# Nanobody substitutions against a Gp49 family protein

The target was a Gp49 family protein from Pseudomonadota: MLNDQAVEQEIQEKGLTAPRVTVDHIFSMMNRVSFFFSQPAGTTSTFCHAYLDQKFYLATGHSACVSPENFDAELGRTIAERNVREQVSKRLWELEGYRLYAQLNGEKPIT

Starting nanobody, numbered sequentially along its chain: EVQLVESGGGLVQAGGSLRLSCVASGIGANLDIAAWYRQPPGNERDWVATIFNDRTDYADSVKGRFTVSRDNAKNTLYLQMNSLEPEDTATYYCWDWLNNIWGQGTLVTVSS

Structure prediction before any mutation:
Amino acid sequence: MLNDQAVEQEIQEKGLTAPRVTVDHIFSMMNRVSFFFSQPAGTTSTFCHAYLDQKFYLATGHSACVSPENFDAELGRTIAERNVREQVSKRLWELEGYRLYAQLNGEKPIT
Amino acid sequence: EVQLVESGGGLVQAGGSLRLSCVASGIGANLDIAAWYRQPPGNERDWVATIFNDRTDYADSVKGRFTVSRDNAKNTLYLQMNSLEPEDTATYYCWDWLNNIWGQGTLVTVSS
């Protein structure tokens, strides 16, 4: 299998350098994500909400137990956060992919 | 609980090579979205390389010299460092994005 360095080298050799969303770009955005927890009283549910730049909603992760005696607040937060982080990683690629598409196709600003 | 342990650092002459390892352990451990960072002495942590599922990317300063790879059977992320330069001297850290866990770091010293 080709590693990413070999693929990048072949891209440069073939002149395939049109704009694209890169891993570096997405990873830099992932560092701008903040997480916000809630746990409704009387439930075993824990929610983790993710925002870009503390303003733009990205996703919500959730954990819960069927049996209340299995509830653990710290584990609930860990599971909910991992769940939302997986969603964020996919969501950012979708959003930035569309943004690039729109730029390349001259889409007009929303007013 | 997920833990990351880096190893493979040491003293190497300029032009030499090292391979760093980052082993993830614990229930739910995986390195599907993971990165290498480095902290030069007296400086802030700098991004080095990322593996994102099947894709990789690198800081400009290490492109062509460093390769990140993953062995899922061993839950291990690797950083192969070739053509090392004194400017590569740093403590190297592994980050598991999904679990938001960092390793303790491994020191790499490149001498002239």
């Amino acid at each position: 299998m080709l590693n990413d360095q070999a693929v990048e080298q072949e891209i440069q050799e073939k002149g395939l350098t049109a704009p694209r969303v890169t891993v570096d770009h997405i990873f830099s955005m992932m560092n701008r994500v903040s997480f916000f927890f809630s746990q409704p009283a009387g439930t075993t549910s824990t929610f983790c909400h993710a925002y870009l730049d503390q303003k733009f909603y990205l996703a919500t992760g959730h954990s819960a137990c069927v049996s209340p005696e299995n509830f653990d607040a710290e584990l609930g937060r860990t599971i909910a956060e991992r769940n939302v982080r997986e969603q964020v990683s996919k969501r950012l690629w979708e959003l930035e992919g569309y943004r690039l598409y729109a730029q390349l196709n001259g889409e007009k600003p929303i007013t | 609980e997920v833990q990351l342990v880096e190893s493979g650092g040491g003293l190497v002459q300029a032009g030499g090579s090292l391979r760093l390892s980052c082993v993830a352990s614990g229930i739910g451990a995986n390195l599907d979205i993971a990165a290498w960072y480095r902290q030069p002495p007296g400086n802030e942590r700098d991004w080095v390389a990322t593996i994102f599922n099947d894709r990789t990317d690198y800081a400009d300063s290490v492109k062509g010299r460093f390769t990140v790879s993953r062995d899922n059977a061993k839950n291990t992320l690797y950083l192969q460092m070739n053509s090392l330069e004194p400017e590569d001297t740093a403590t190297y850290y592994c980050w598991d994005w999904l679990n938001n866990i960092w390793g303790q770091g491994t020191l790499v010293t490149v001498s002239s």

All structures and outcomes here were computed rather than measured, and real binding may differ.

## 1. W97->Y and N99->W

With W97->Y and N99->W, predicted association was strongly disfavored relative to the starting design, the first reference. In the binder's CDR3, W97 had rested against target M30, R85 and V88, with a backbone hydrogen bond to R85, while N99 had hydrogen-bonded to target R82. The mutant could not be placed reliably, so its contacts were unknown.

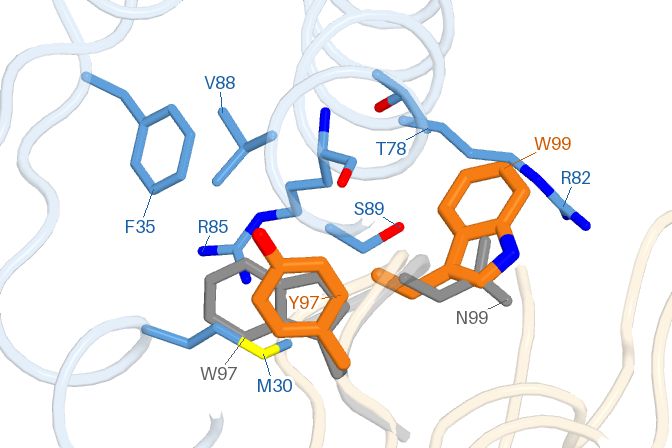
W97->Y and N99->W overlaid on the reference pose near target M30, R82 and R85, with old side chains gray, new ones orange and target residues blue. Dashes in these pictures mark polar contacts in a single prediction; the text follows the consensus of the predictions, so the two can differ.

## 2. T56->H and W97->Y

Against the reference, T56->H and W97->Y were predicted to leave a far poorer binder. T56 in CDR2 had only grazed target V23, and no dependable pose emerged. The recurring tyrosine was the likelier cause, being smaller than tryptophan and bringing a hydroxyl to a largely nonpolar patch.

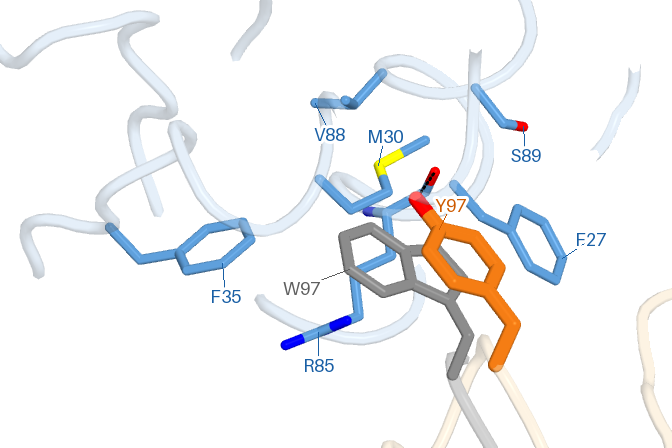
W97->Y beside target M30, R85 and V88.

## 3. F52->I and T56->H

With F52->I and T56->H applied, predicted binding went up, and this mutant became the reference. In CDR2, F52 had contacted target V23, I26, M30, S89 and W93, whereas I52 kept only V23. H56 lightly brushed target D4 and V23. The contacts did not explain the gain, though the phenyl ring may have been an awkward fit.

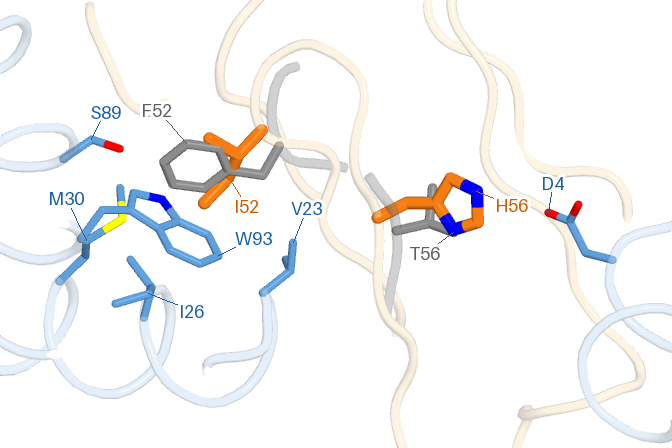
F52->I and T56->H near target D4, V23, M30 and W93.

## 4. R55->K and D57->Q

R55->K with D57->Q amounted to a large predicted loss for binding. In CDR2, R55 had hydrogen-bonded to the backbone of target V21 and leaned on target W93, while D57 had bonded to the backbone of target D24. Both new side chains touched target V23, and Q57 also met D24, but neither bond survived. Those bonds probably outweighed any relief from removing a negative charge beside D24.

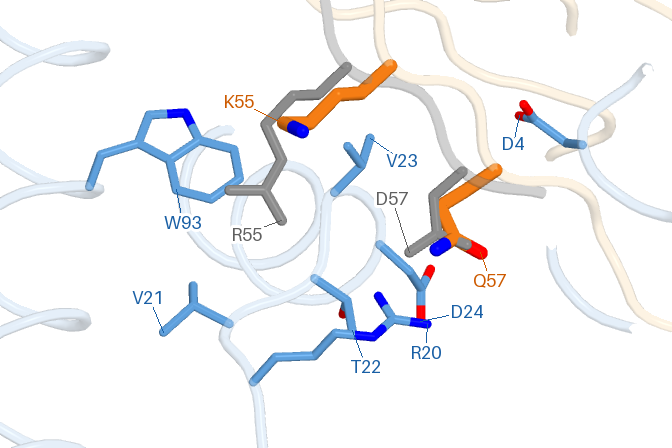
R55->K and D57->Q near target V21, V23, D24 and W93.

## 5. T50->I and I52->P

For the binder carrying T50->I and I52->P, modelled association was heavily disfavored relative to the reference. Both CDR2 residues had touched target V23, and T50 had also met target F27. The mutant had no trustworthy pose. Proline may have distorted the loop, or isoleucine crowded the surface.

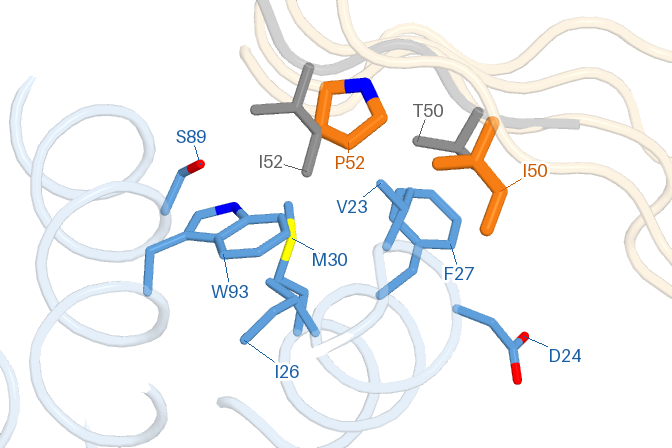
T50->I and I52->P beside target V23 and F27.

## 6. I33->L and A35->P

I33->L and A35->P were predicted to make a much poorer binder than the reference. In CDR1, I33 had sat against target M30 and A35 against target F27. The new contacts could not be established. Proline lacks a backbone amide hydrogen and might have disrupted the strand facing F27, but it was not tested alone.

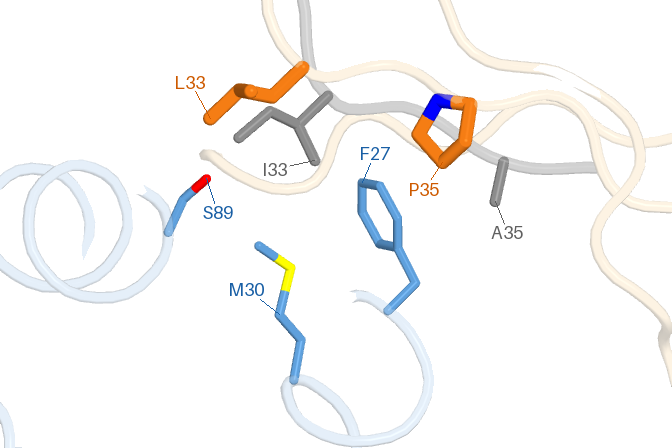
I33->L and A35->P near target F27, M30 and S89.

## 7. N30->Y and R55->F

When N30->Y and R55->F were applied, expected binding fell sharply. CDR1 position 30 only skimmed target R82 with either side chain. F55 made glancing contact with target V23, giving up arginine's bond to the V21 backbone and its packing against W93. That loss seemed the likelier cause, and a new hydrogen bond from binder W97 to the target R85 backbone did not compensate.

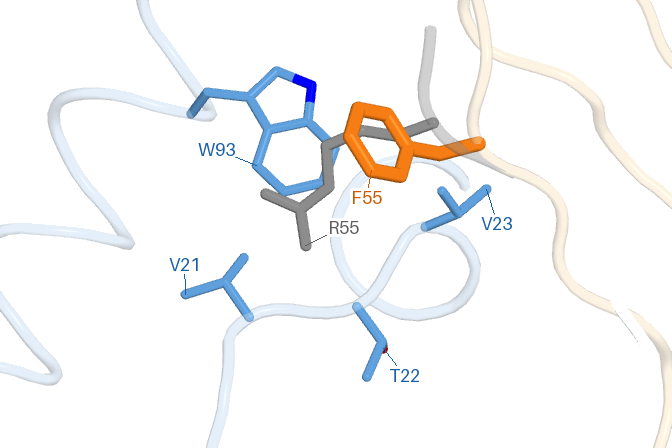
R55->F near target V21, V23 and W93.

## 8. N53->G and W97->F

N53->G with W97->F was a major loss for predicted binding. N53 in CDR2 had made no lasting target contact, and the mutant's placement was uncertain. Phenylalanine probably covered target M30, R85 and V88 less well than tryptophan, although glycine could also have loosened CDR2.

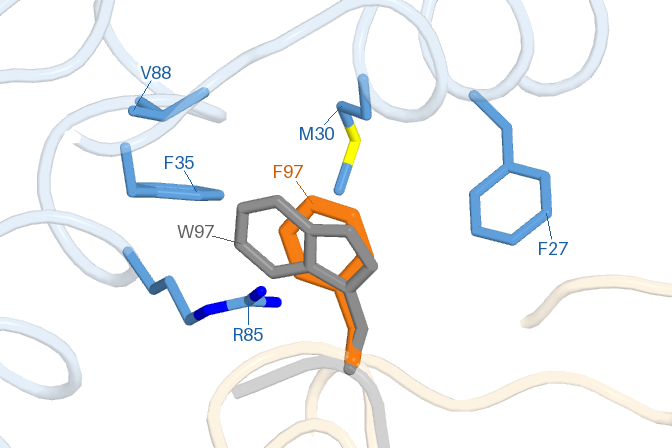
W97->F overlaid on the reference pose beside target M30, R85 and V88.

## 9. I33->Q and L98->N

With I33->Q and L98->N, predicted association was favored over the reference, and both substitutions were carried forward. Q33 traded contact with target M30 for hydrogen bonds to target S89 and the R85 backbone, suggesting that an amide suited this polar spot. In CDR3, N98 only brushed target R82, R85 and E86, where leucine had rested against the latter two.

Elsewhere, binder I52 reached target M30 and W93, and W97 gained a bond to the R85 backbone. Binder G28 and R55 lost their bonds to target R82 and V21, respectively.

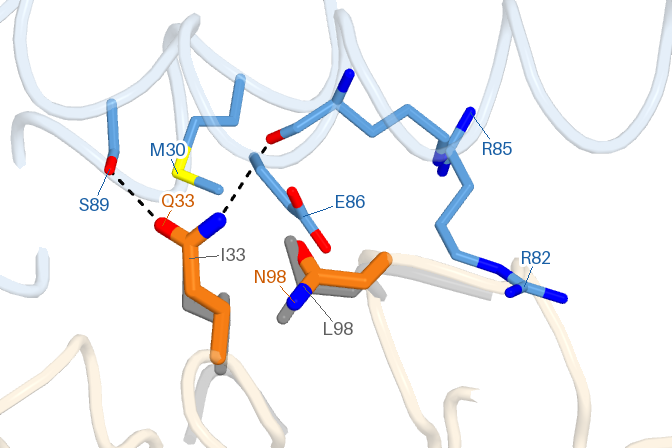
I33->Q and L98->N near target M30, R85, E86 and S89.

## 10. I52->L and Y58->V

I52->L and Y58->V were predicted to give a better binder, which became the reference. L52 kept target V23 and M30 and exchanged W93 for I26, while CDR2 position 58 had no stable contact before or after. Leucine's branching may have fitted this hydrophobic patch better, though an indirect contribution from valine remained possible.

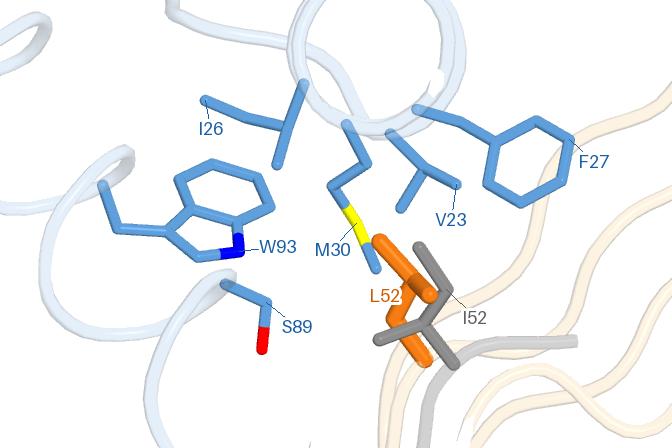
I52->L beside target V23, I26, M30 and W93.

## 11. G28->L and N98->L

With G28->L and N98->L applied, computed binding went down. In this reference, G28 in CDR1 again made a backbone hydrogen bond to target R82, which L28 replaced with simple packing. L98 added target R85 to its E86 contact, but binder Q33 lost its bond to the R85 backbone. The added nonpolar contact apparently did not repay the lost bonds.

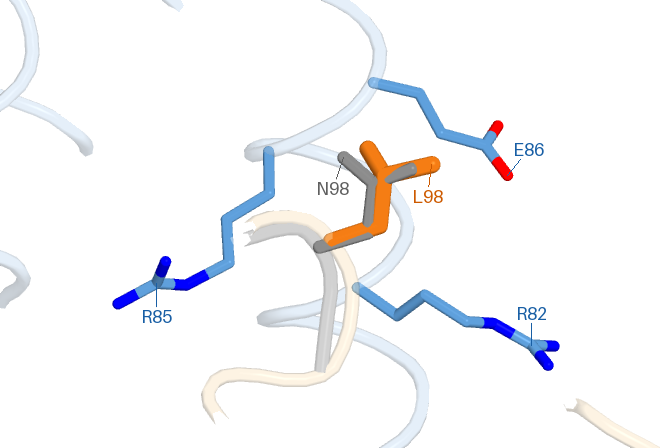
N98->L near target R82, R85 and E86.

## 12. T50->L and W97->I

For the mutant with T50->L and W97->I, predicted association was far less favorable than for the reference. T50 had adjoined target V23 and F27, while W97 had covered target M30, F35 and R85 and hydrogen-bonded with R85. No reliable complex emerged. Leucine may have been too bulky at 50, or isoleucine too small to replace the indole.

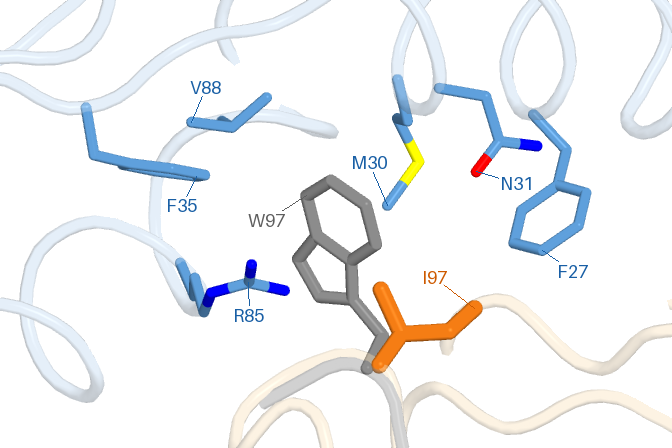
W97->I overlaid on the reference pose near target M30, F35 and R85.

## 13. W97->F and N98->L

Against the reference, W97->F and N98->L were expected to leave a much weaker binder. N98 had contacted target E86, next to the W97 site, and the mutant's pose was unresolved. Leucine at 98 had been compatible with a defined pose before, which pointed toward phenylalanine, with its smaller ring and no side-chain hydrogen-bond donor.

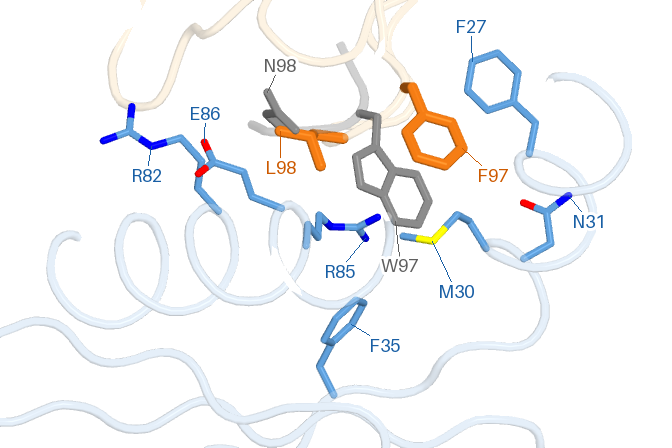
W97->F and N98->L beside target M30, F35, R85 and E86.

## 14. G28->A and W97->F

Once G28->A and W97->F were applied, predicted binding dropped steeply. With no credible pose, the fate of G28's bond to target R82 was unknown. Phenylalanine at 97 had fared badly alongside each different partner, suggesting that losing tryptophan was the shared problem.

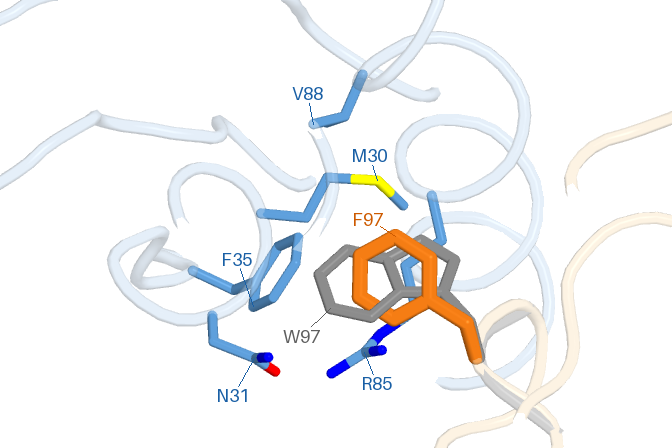
W97->F overlaid on the reference pose near target M30, F35 and R85.

## 15. D57->Y and N100->D

With D57->Y and N100->D, modelled association was strongly disfavored relative to the reference. Y57 lay against target V23 and D24 without aspartate's bond to the D24 backbone. In CDR3, D100 kept its contact with target R85 and added a salt bridge, but sat near the like-charged target E81. Framework Y37 also lost its hydrogen bond to target N31, and W47 its contact with D24, hinting at a shifted interface.

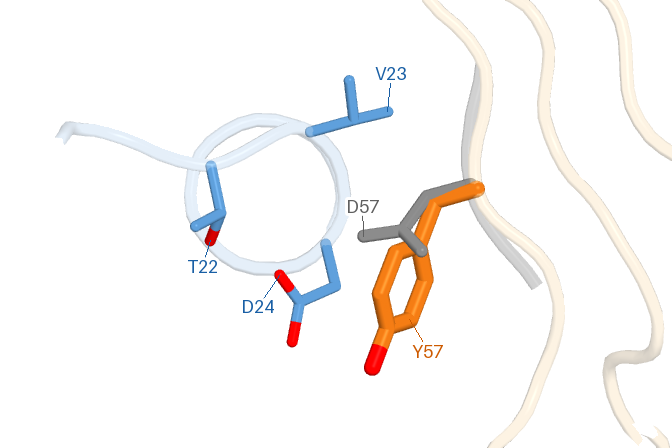
D57->Y beside target T22, V23 and D24.

## 16. D54->H and R55->L

D54->H with R55->L was essentially a non-event for predicted binding, and the reference was retained. In CDR2, H54 removed a like-charge pairing with target D4, while L55 kept arginine's contacts with target V23 and W93 but not D4. R55 no longer bonded to target V21 in this reference, which may have made it easier to replace. The two substitutions could also have offset each other.

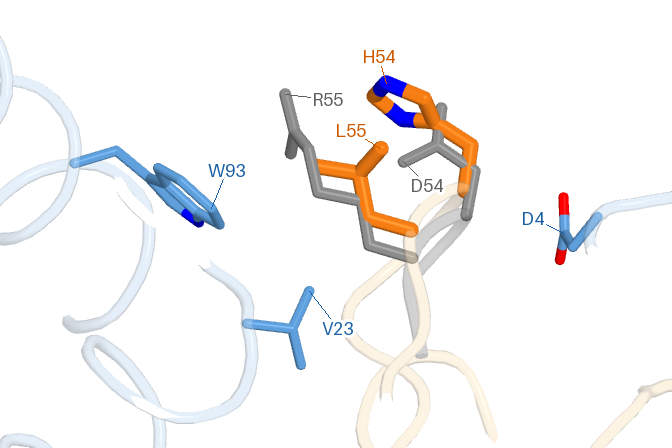
D54->H and R55->L near target D4, V23 and W93.

## Final design and target preferences

The best design was mutant 10, which carried I33->Q, F52->L, T56->H, Y58->V and L98->N and was predicted to bind far better than the start.

Final sequence: EVQLVESGGGLVQAGGSLRLSCVASGIGANLDQAAWYRQPPGNERDWVATILNDRHDVADSVKGRFTVSRDNAKNTLYLQMNSLEPEDTATYYCWDWNNNIWGQGTLVTVSS

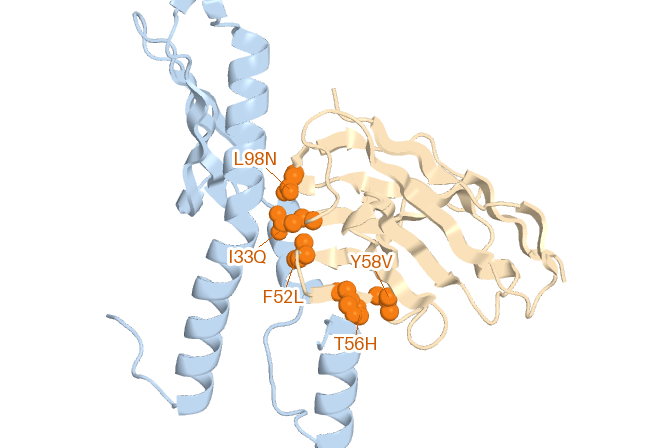
The final complex, with the target pale blue, the binder pale orange and side chains that differed from the start as orange spheres.

The predictions favored tryptophan at binder position 97, against target M30, F35 and R85, and a medium aliphatic residue at 52, preferably leucine, against target V23, I26 and M30. Target F27 was surrounded by the binder's small A35 and T50 and aromatic Y37, W47 and W95, though those aromatics were never varied. Around this core, the favored binder residues made hydrogen bonds: G28 to target R82, Q33 to target R85 and S89, and D57 to the target D24 backbone.

The predictions argued against smaller residues at 97, proline at 35 or 52, extra bulk at 50, and trading hydrogen bonds for packing. Arginine at 55 appeared important while it bonded to the target backbone. Because substitutions always came in pairs, each of these single-position preferences remained an inference.